Side-chain substitutions in a minibinder designed against dual specificity protein phosphatase 23

The target was dual specificity protein phosphatase 23 from Digenea: MTHPPANFSWVSKSVAGFAFPREKCELEYIVNDAQITHIITMCHEVPPNISDFRSVKHYHLPVEDLTAASLPVIQKAIEIIKEAEAKNEKVGVHCQLGRGRAGTILACYLAYKNNLDADDAIKELRRLRPKSIDDEQERAVKQYVKSINQL

The starting design was a minibinder of 92 residues: GIYERFGGIELYYDPDFEGSAPLVTVENPEVAEKVEKILKENNIEYKKSPTIYYYEEPGEDEDSEELIEGDAVTFYVSKEKFEEVRELLKKQ

In silico complex, binder last:
């Protein structure tokens, strides 16, 4: 019997956020029920049972707790998502609680995908995923959005 | 948490994070084979997984970071064995 990790939700048909999947049954849900084939880990800790799921491509982009991801890290995470979407594959993004570090990536993704400014992307993310993103992380989302609007 | 990097090996463990397990991340396949041999010879239980691992280095500008991508192998060891593993690997 499987169940989702805490704070699991989809922000699009292709991309979900969630908290740290501590149990094997949570990874089973992610892989088998949600059909996620790409997992981005934004904390230093890695899910302990991920080695049992060889069908999943695992990307480790660690960000210190209580800090914002750098622009290069954000850009890489979005690139991974774009490449998976181009192949009609699904991506999961997580950290410890699925709120701050993962939320930063998810807000940036919403801004890119839906052509939103940073404030609107953050509002939409918080509507979908309550308690996401602190003030420092808001600045990181604004920096990312600025980077994709430069011509 | 404990974070050390040496000889193509990266060690990480945070005993305060619930569900944390000590990690030994190795980007070089030859070093990974040596690490695995050491663990086996010392009867240390482990799991291993391929991971695409990222870390930052200073870029050309002082204010820029360059993100480096590596194909890595991550070894997971028990928290009870972490200090033994750390000492064994540092002897290399």
């Amino acid at each position: 019997m499987t169940h989702p990790p805490a704070n699991f939700s989809w922000v699009s048909k292709s991309v979900a956020g969630f908290a740290f999947p501590r149990e094997k049954c949570e990874l089973e849900y992610i892989v088998n029920d949600a059909q996620i084939t790409h997992i981005i880990t934004m904390c230093h800790e890695v899910p302990p049972n991920i080695s049992d799921f060889r069908s999943v491509k695992h990307y480790h982009l660690p960000v210190e707790d209580l800090t914002a991801a750098s622009l290069p890290v954000i850009q890489k995470a979005i690139e991974i998502i774009k490449e998976a979407e181009a192949k009609n594959e699904k991506v999961g993004v997580h950290c410890q609680l699925g709120r701050g570090r993962a939320g930063t990536i998810l807000a940036c993704y919403l801004a890119y995908k839906n052509n939103l400014d940073a404030d609107d992307a953050i509002k939409e993310l918080r509507r979908l995923r309550p308690k996401s993103i602190d003030d420092e992380q808001e600045r990181a989302v604004k920096q990312y959005v600025k980077s994709i609007n430069q011509l | 948490g404990i974070y050390e990097r040496f000889g193509g090996i990266e060690l990480y463990y945070d005993p305060d994070f619930e569900g944390s397990a000590p990690l030994v991340t190795v980007e070089n396949p030859e070093v990974a084979e040596k690490v695995e041999k050491i663990l086996k010879e010392n009867n240390i239980e482990y799991k291993k997984s391929p991971t695409i691992y990222y870390y930052e280095e200073p870029g050309e500008d002082e204010d820029s970071e360059e993100l480096i991508e590596g194909d890595a192998v991550t070894f997971y060891v028990s928290k009870e064995k972490f200090e033994e593993v750390r000492e064994l690997l540092k002897k290399q």

The site centred on a target strand running from K57 to H60. The binder's fourth strand paired with it through backbone hydrogen bonds from I52 and Y54. On one side, binder Y12, F17, L23 and Y76 lay against the target loop containing H44, E45 and V46. On the other, binder L67 and E69 met the target helix bearing P72, V73 and K76.

All structures and effects on binding described here were computed, and none was measured. Each variant was made from the best design so far, called the parent, and compared with it. Substitutions always refer to the binder.

Variant 1. E18D scored level with the parent. The glutamate, in a binder loop, had only grazed target R22, whereas the shorter aspartate formed a salt bridge with it. Charge pairs at a protein surface often gain little, because they compete with water and restrain mobile side chains, and that may have applied here. E18 was retained.

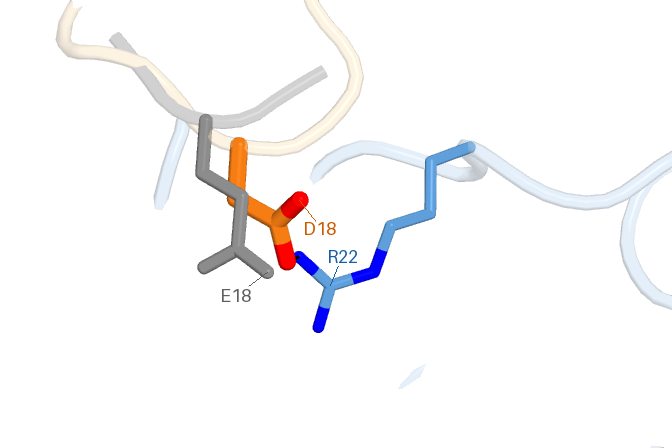
E18D beside target R22, with the old side chain in gray, the new one in orange and the target residue in blue. Each close-up shows one of several predicted models, with close polar atoms joined by dashes; the text follows the consensus of the predictions, so the two can differ.

Variant 2. T51Q had a large negative predicted effect and was discarded. On the binder's fourth strand, T51 had rested against target H58 and hydrogen-bonded to it; with glutamine, the binder could not be placed reliably. Threonine is short and β-branched, which suits a strand. Glutamine also forms hydrogen bonds, but its amide probably lay too far out to reproduce this close fit.

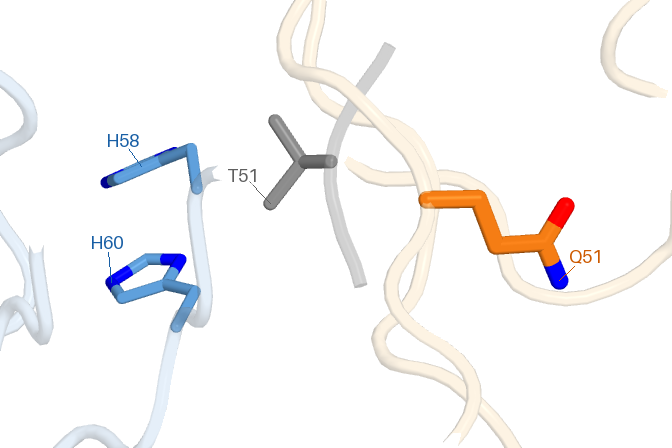
T51Q with target H58 and H60, the variant superimposed on the parent's pose.

Variant 3. K48T + E56H + E65D scored far below the parent. Binder E56, on the fourth strand, had hydrogen-bonded to target S70. Binder K48, on the same strand, had only brushed target S51 and R54, and binder E65, on the fifth, had scarcely reached target P72. The variant gave no dependable complex. Losing the bond to S70 was one possible cause, but the effects of the three substitutions could not be separated, and none was kept.

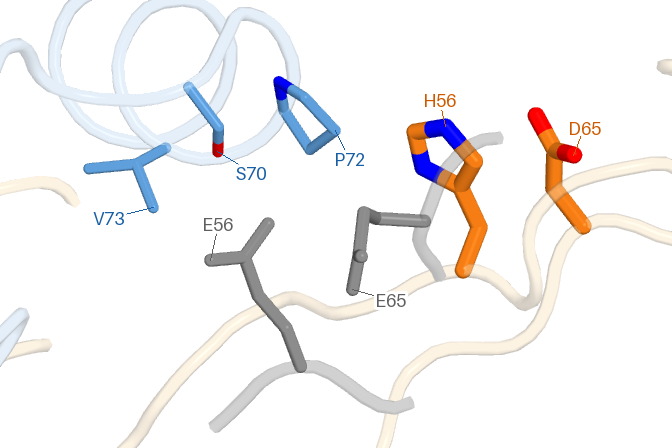
E56H + E65D with target S70, P72 and V73, the variant overlaid on the parent's pose.

Variant 4. For L67M, the predicted effect was strongly negative. From the fifth strand, binder L67 had nestled against P72, V73 and K76 of the target helix, and its replacement left the binding mode uncertain. Methionine is similar in size and also nonpolar, but it is unbranched and more flexible. The surface appeared to need leucine's shape, and L67 stayed.

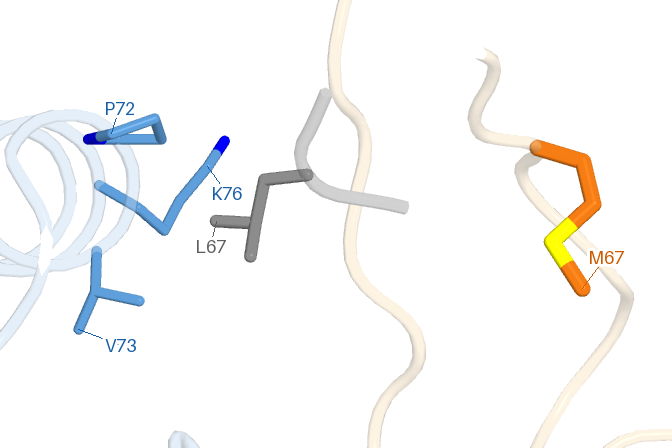
L67M with target P72, V73 and K76, the variant placed in the parent's pose.

Variant 5. F17V scored below the parent and was set aside. The phenylalanine had reached from a binder loop to target F20, E45 and Q96. No trustworthy arrangement emerged with valine, which presumably lacked the reach and broad face needed to span those residues.

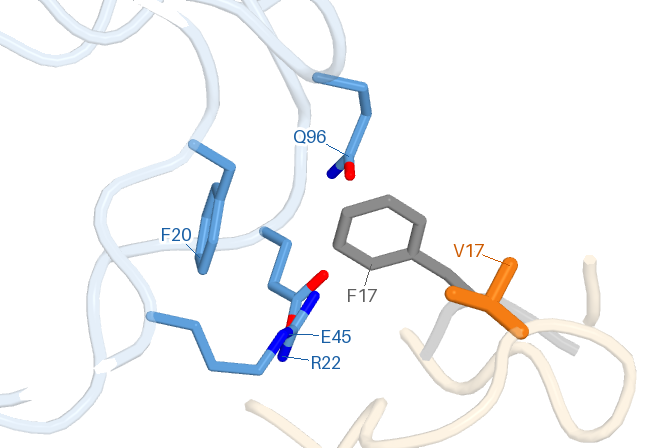
F17V with target F20, R22, E45 and Q96.

Variant 6. The predicted effect of V26G was negative. Binder V26, on the third strand, had made no lasting contact with the target, so interface contacts did not explain the result or the variant's uncertain placement. Glycine removes side-chain packing and loosens the backbone, and it may have destabilized the binder's own sheet. The valine was kept.

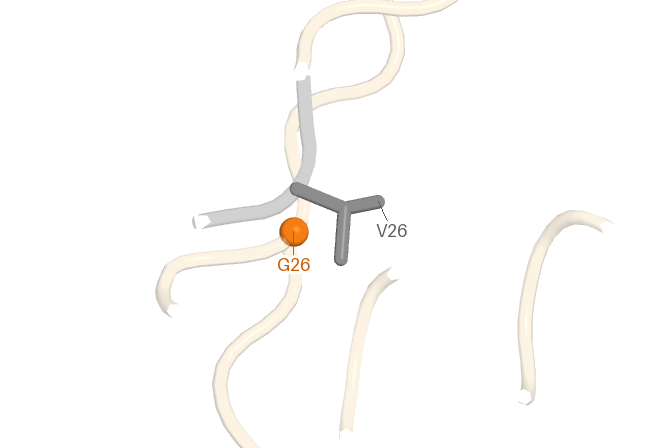
V26G superimposed on the parent's pose, with no target residue near enough to be drawn.

Variant 7. L23Y scored far above the parent. On the third strand, leucine had leaned on target V46. Tyrosine preserved that contact and added a hydrogen bond to the backbone of target H44, while binder A21 came to rest against target P48. The larger, flatter ring may have seated the binder better against this loop, although this comparison alone could not distinguish the ring's contribution from the hydroxyl's. The variant became the new parent.

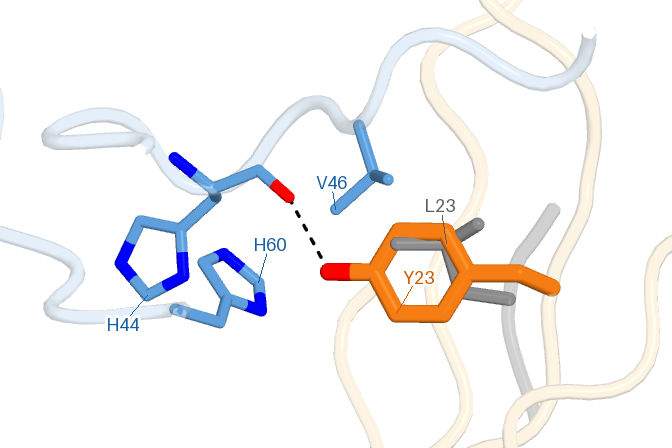
L23Y with target H44, V46 and H60.

Variant 8. F17Y had a negative predicted effect relative to the new parent. Phenylalanine had contacted target F20, E45 and Q96, but tyrosine held on to E45 alone. The added hydroxyl probably displaced the ring, through its bulk or its need for a polar partner. Together with F17V, this suggested a spot closely matched to phenylalanine, which was retained.

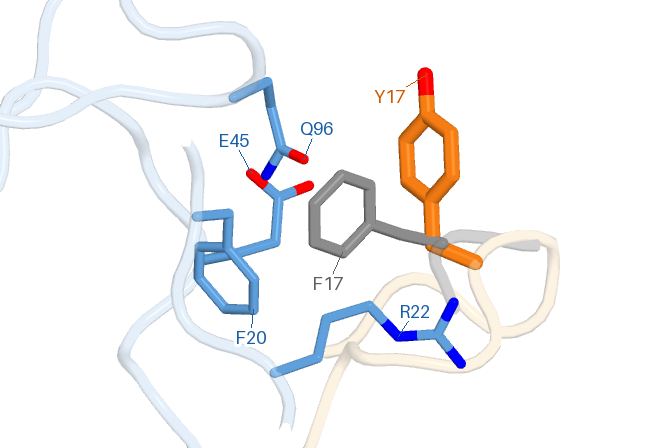
F17Y with target F20, R22, E45 and Q96.

Variant 9. With E69Q, the design scored far below the parent. Binder E69, on the fifth strand, had formed a salt bridge with target K76, which the glutamine hardly touched. Packing between binder T51 and target H58 was also lost. Because glutamine has nearly the shape of glutamate, the missing negative charge was the likely cause. Unlike the pair gained in variant 1, this charge pair appeared to matter greatly, and E69 stayed.

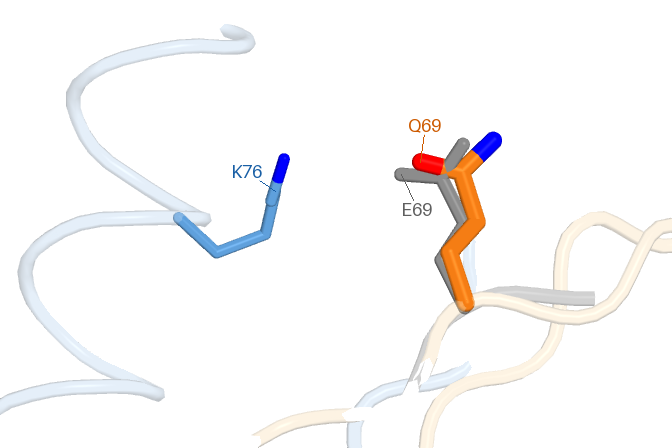
E69Q beside target K76.

Variant 10. I52N had a strongly negative predicted effect and was dropped. In the fourth strand, binder I52 had laid its side chain against target K57 and Y59 while its backbone hydrogen-bonded to target H58 and H60. The variant had no well-defined position on the target. Asparagine is polar and less suited to strands, so it plausibly disturbed both the packing and the backbone pairing.

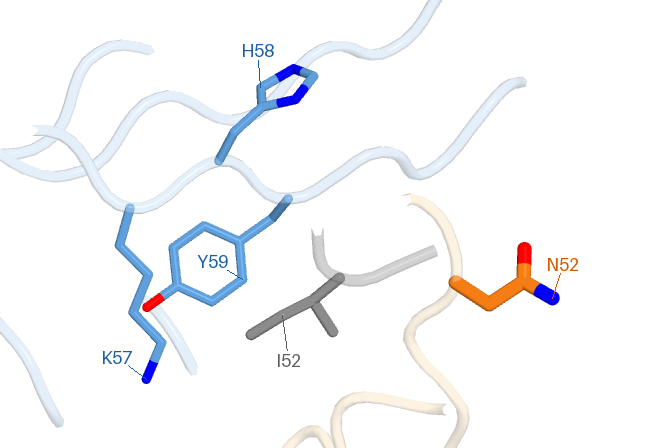
I52N with target K57, H58 and Y59, the variant overlaid on the parent's pose.

Variant 11. I52F scored far below the parent. Although phenylalanine is nonpolar, no credible complex replaced the one in which isoleucine met target K57 and Y59. Hydrophobicity alone therefore seemed insufficient. Both results at this position were consistent with a need for a compact, β-branched, nonpolar side chain that lets the strands close together, and I52 remained.

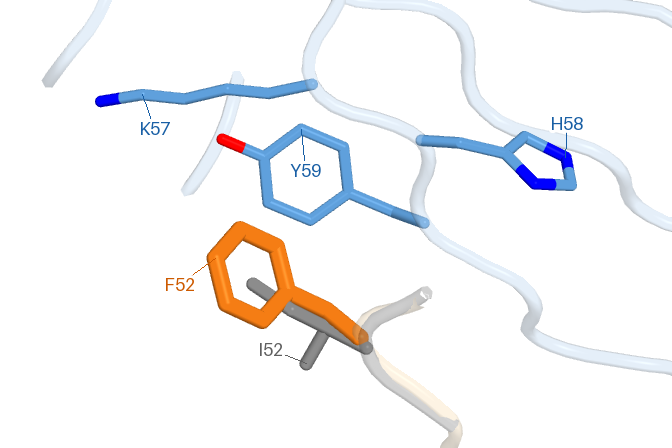
I52F with target K57, H58 and Y59.

Variant 12. E18Q was neutral in its predicted effect. In this parent, binder E18 made a backbone hydrogen bond to target R22, and glutamine did the same. Glutamate, aspartate and glutamine had now fared alike, suggesting that neither charge nor exact length mattered much at this loop position. The parent was unchanged.

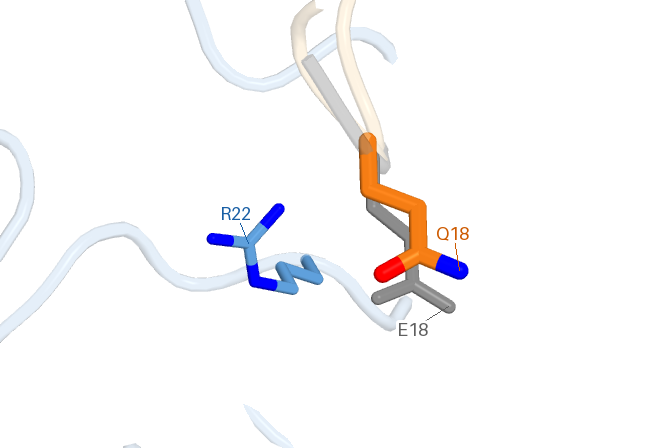
E18Q beside target R22.

Variant 13. Y76F scored above the parent. On the fifth strand, tyrosine had touched target V46, P48 and S51. Phenylalanine kept V46 and P48, gave up the polar S51 and gained target P47 and I50. Removing the hydroxyl probably let the ring settle into this nonpolar patch without the cost of burying a polar group. Y76F was carried forward alongside L23Y.

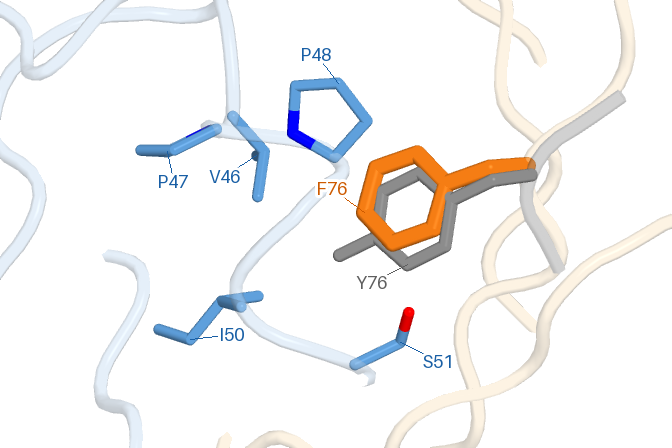
Y76F with target V46, P47, P48, I50 and S51.

Variant 14. Y23F scored about the same as the parent. Phenylalanine still lay against target V46 but lost the hydrogen bond to the backbone of target H44. That bond therefore seemed dispensable, and the large gain in variant 7 was more plausibly due to the aromatic ring. As the variant offered no advantage, Y23 stayed.

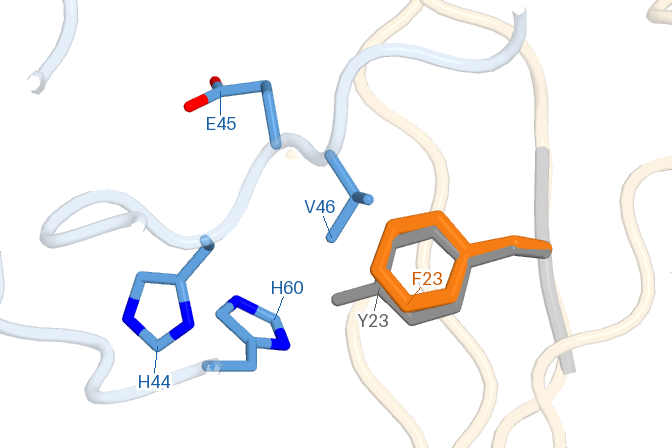
Y23F with target H44, E45, V46 and H60.

Variant 15. For Y3H + D14N + K48S, the predicted effect was positive. In a binder loop, D14 had held a negative charge close to target E45, whereas the neutral asparagine hydrogen-bonded to E45 and rested against it. On the first strand, binder Y3 had made no persistent target contact, and histidine just reached target H44. On the fourth, binder K48 had skimmed target S51, and serine lightly touched S51 and R54. Replacing repulsion with a hydrogen bond offered a plausible explanation, but no variant isolated D14N, so the gain belonged to the set. All three were kept.

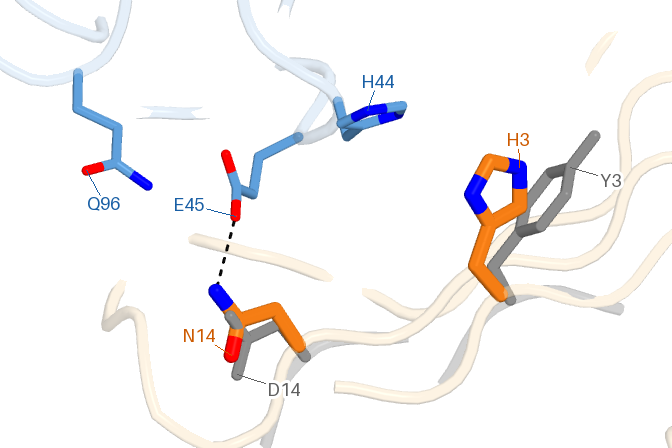
D14N + Y3H with target H44, E45 and Q96.

The best design overall was variant 15, which differed from the start by Y3H + D14N + L23Y + K48S + Y76F. It scored far above the starting design, and its interface was predicted with confidence.

Its sequence was: GIHERFGGIELYYNPDFEGSAPYVTVENPEVAEKVEKILKENNIEYKSSPTIYYYEEPGEDEDSEELIEGDAVTFFVSKEKFEEVRELLKKQ

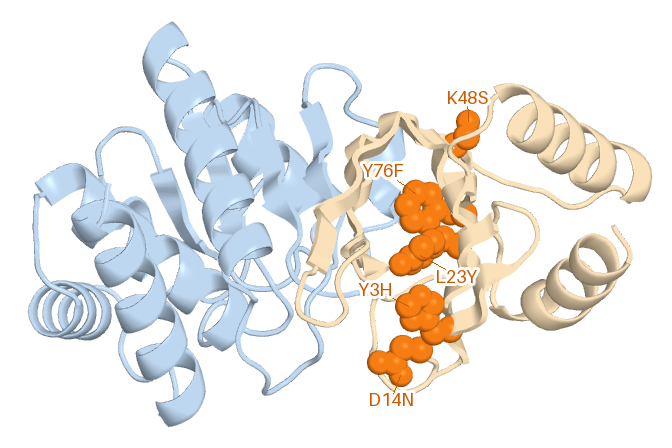
The whole final complex, with the target in pale blue, the binder in pale orange and the side chains that differ from the start as orange spheres.

Against this target, the predictions favored a binder strand paired with the backbone of target H58 and H60, carrying a short hydrogen-bonding threonine at binder position 51 and a compact, nonpolar isoleucine at 52. Binder Y53 and Y54 extended that surface, although neither was varied. Facing the target helix, they favored a branched leucine at 67 and a negative charge at 69, opposite target K76.

Around the target stretch from H44 to I50, the predictions favored aromatic rings on the binder: phenylalanine at 17 and 76, and either tyrosine or phenylalanine at 23. A neutral amide at 14, facing target E45, was favored only as part of a combination, while position 18 tolerated both alternatives tried. The changes to avoid were glutamine at 51 or 69, a polar or bulky aromatic residue at 52, methionine at 67, a smaller side chain at 17, a ring hydroxyl at 17 or 76, glycine within the sheet at 26, and the combination K48T + E56H + E65D.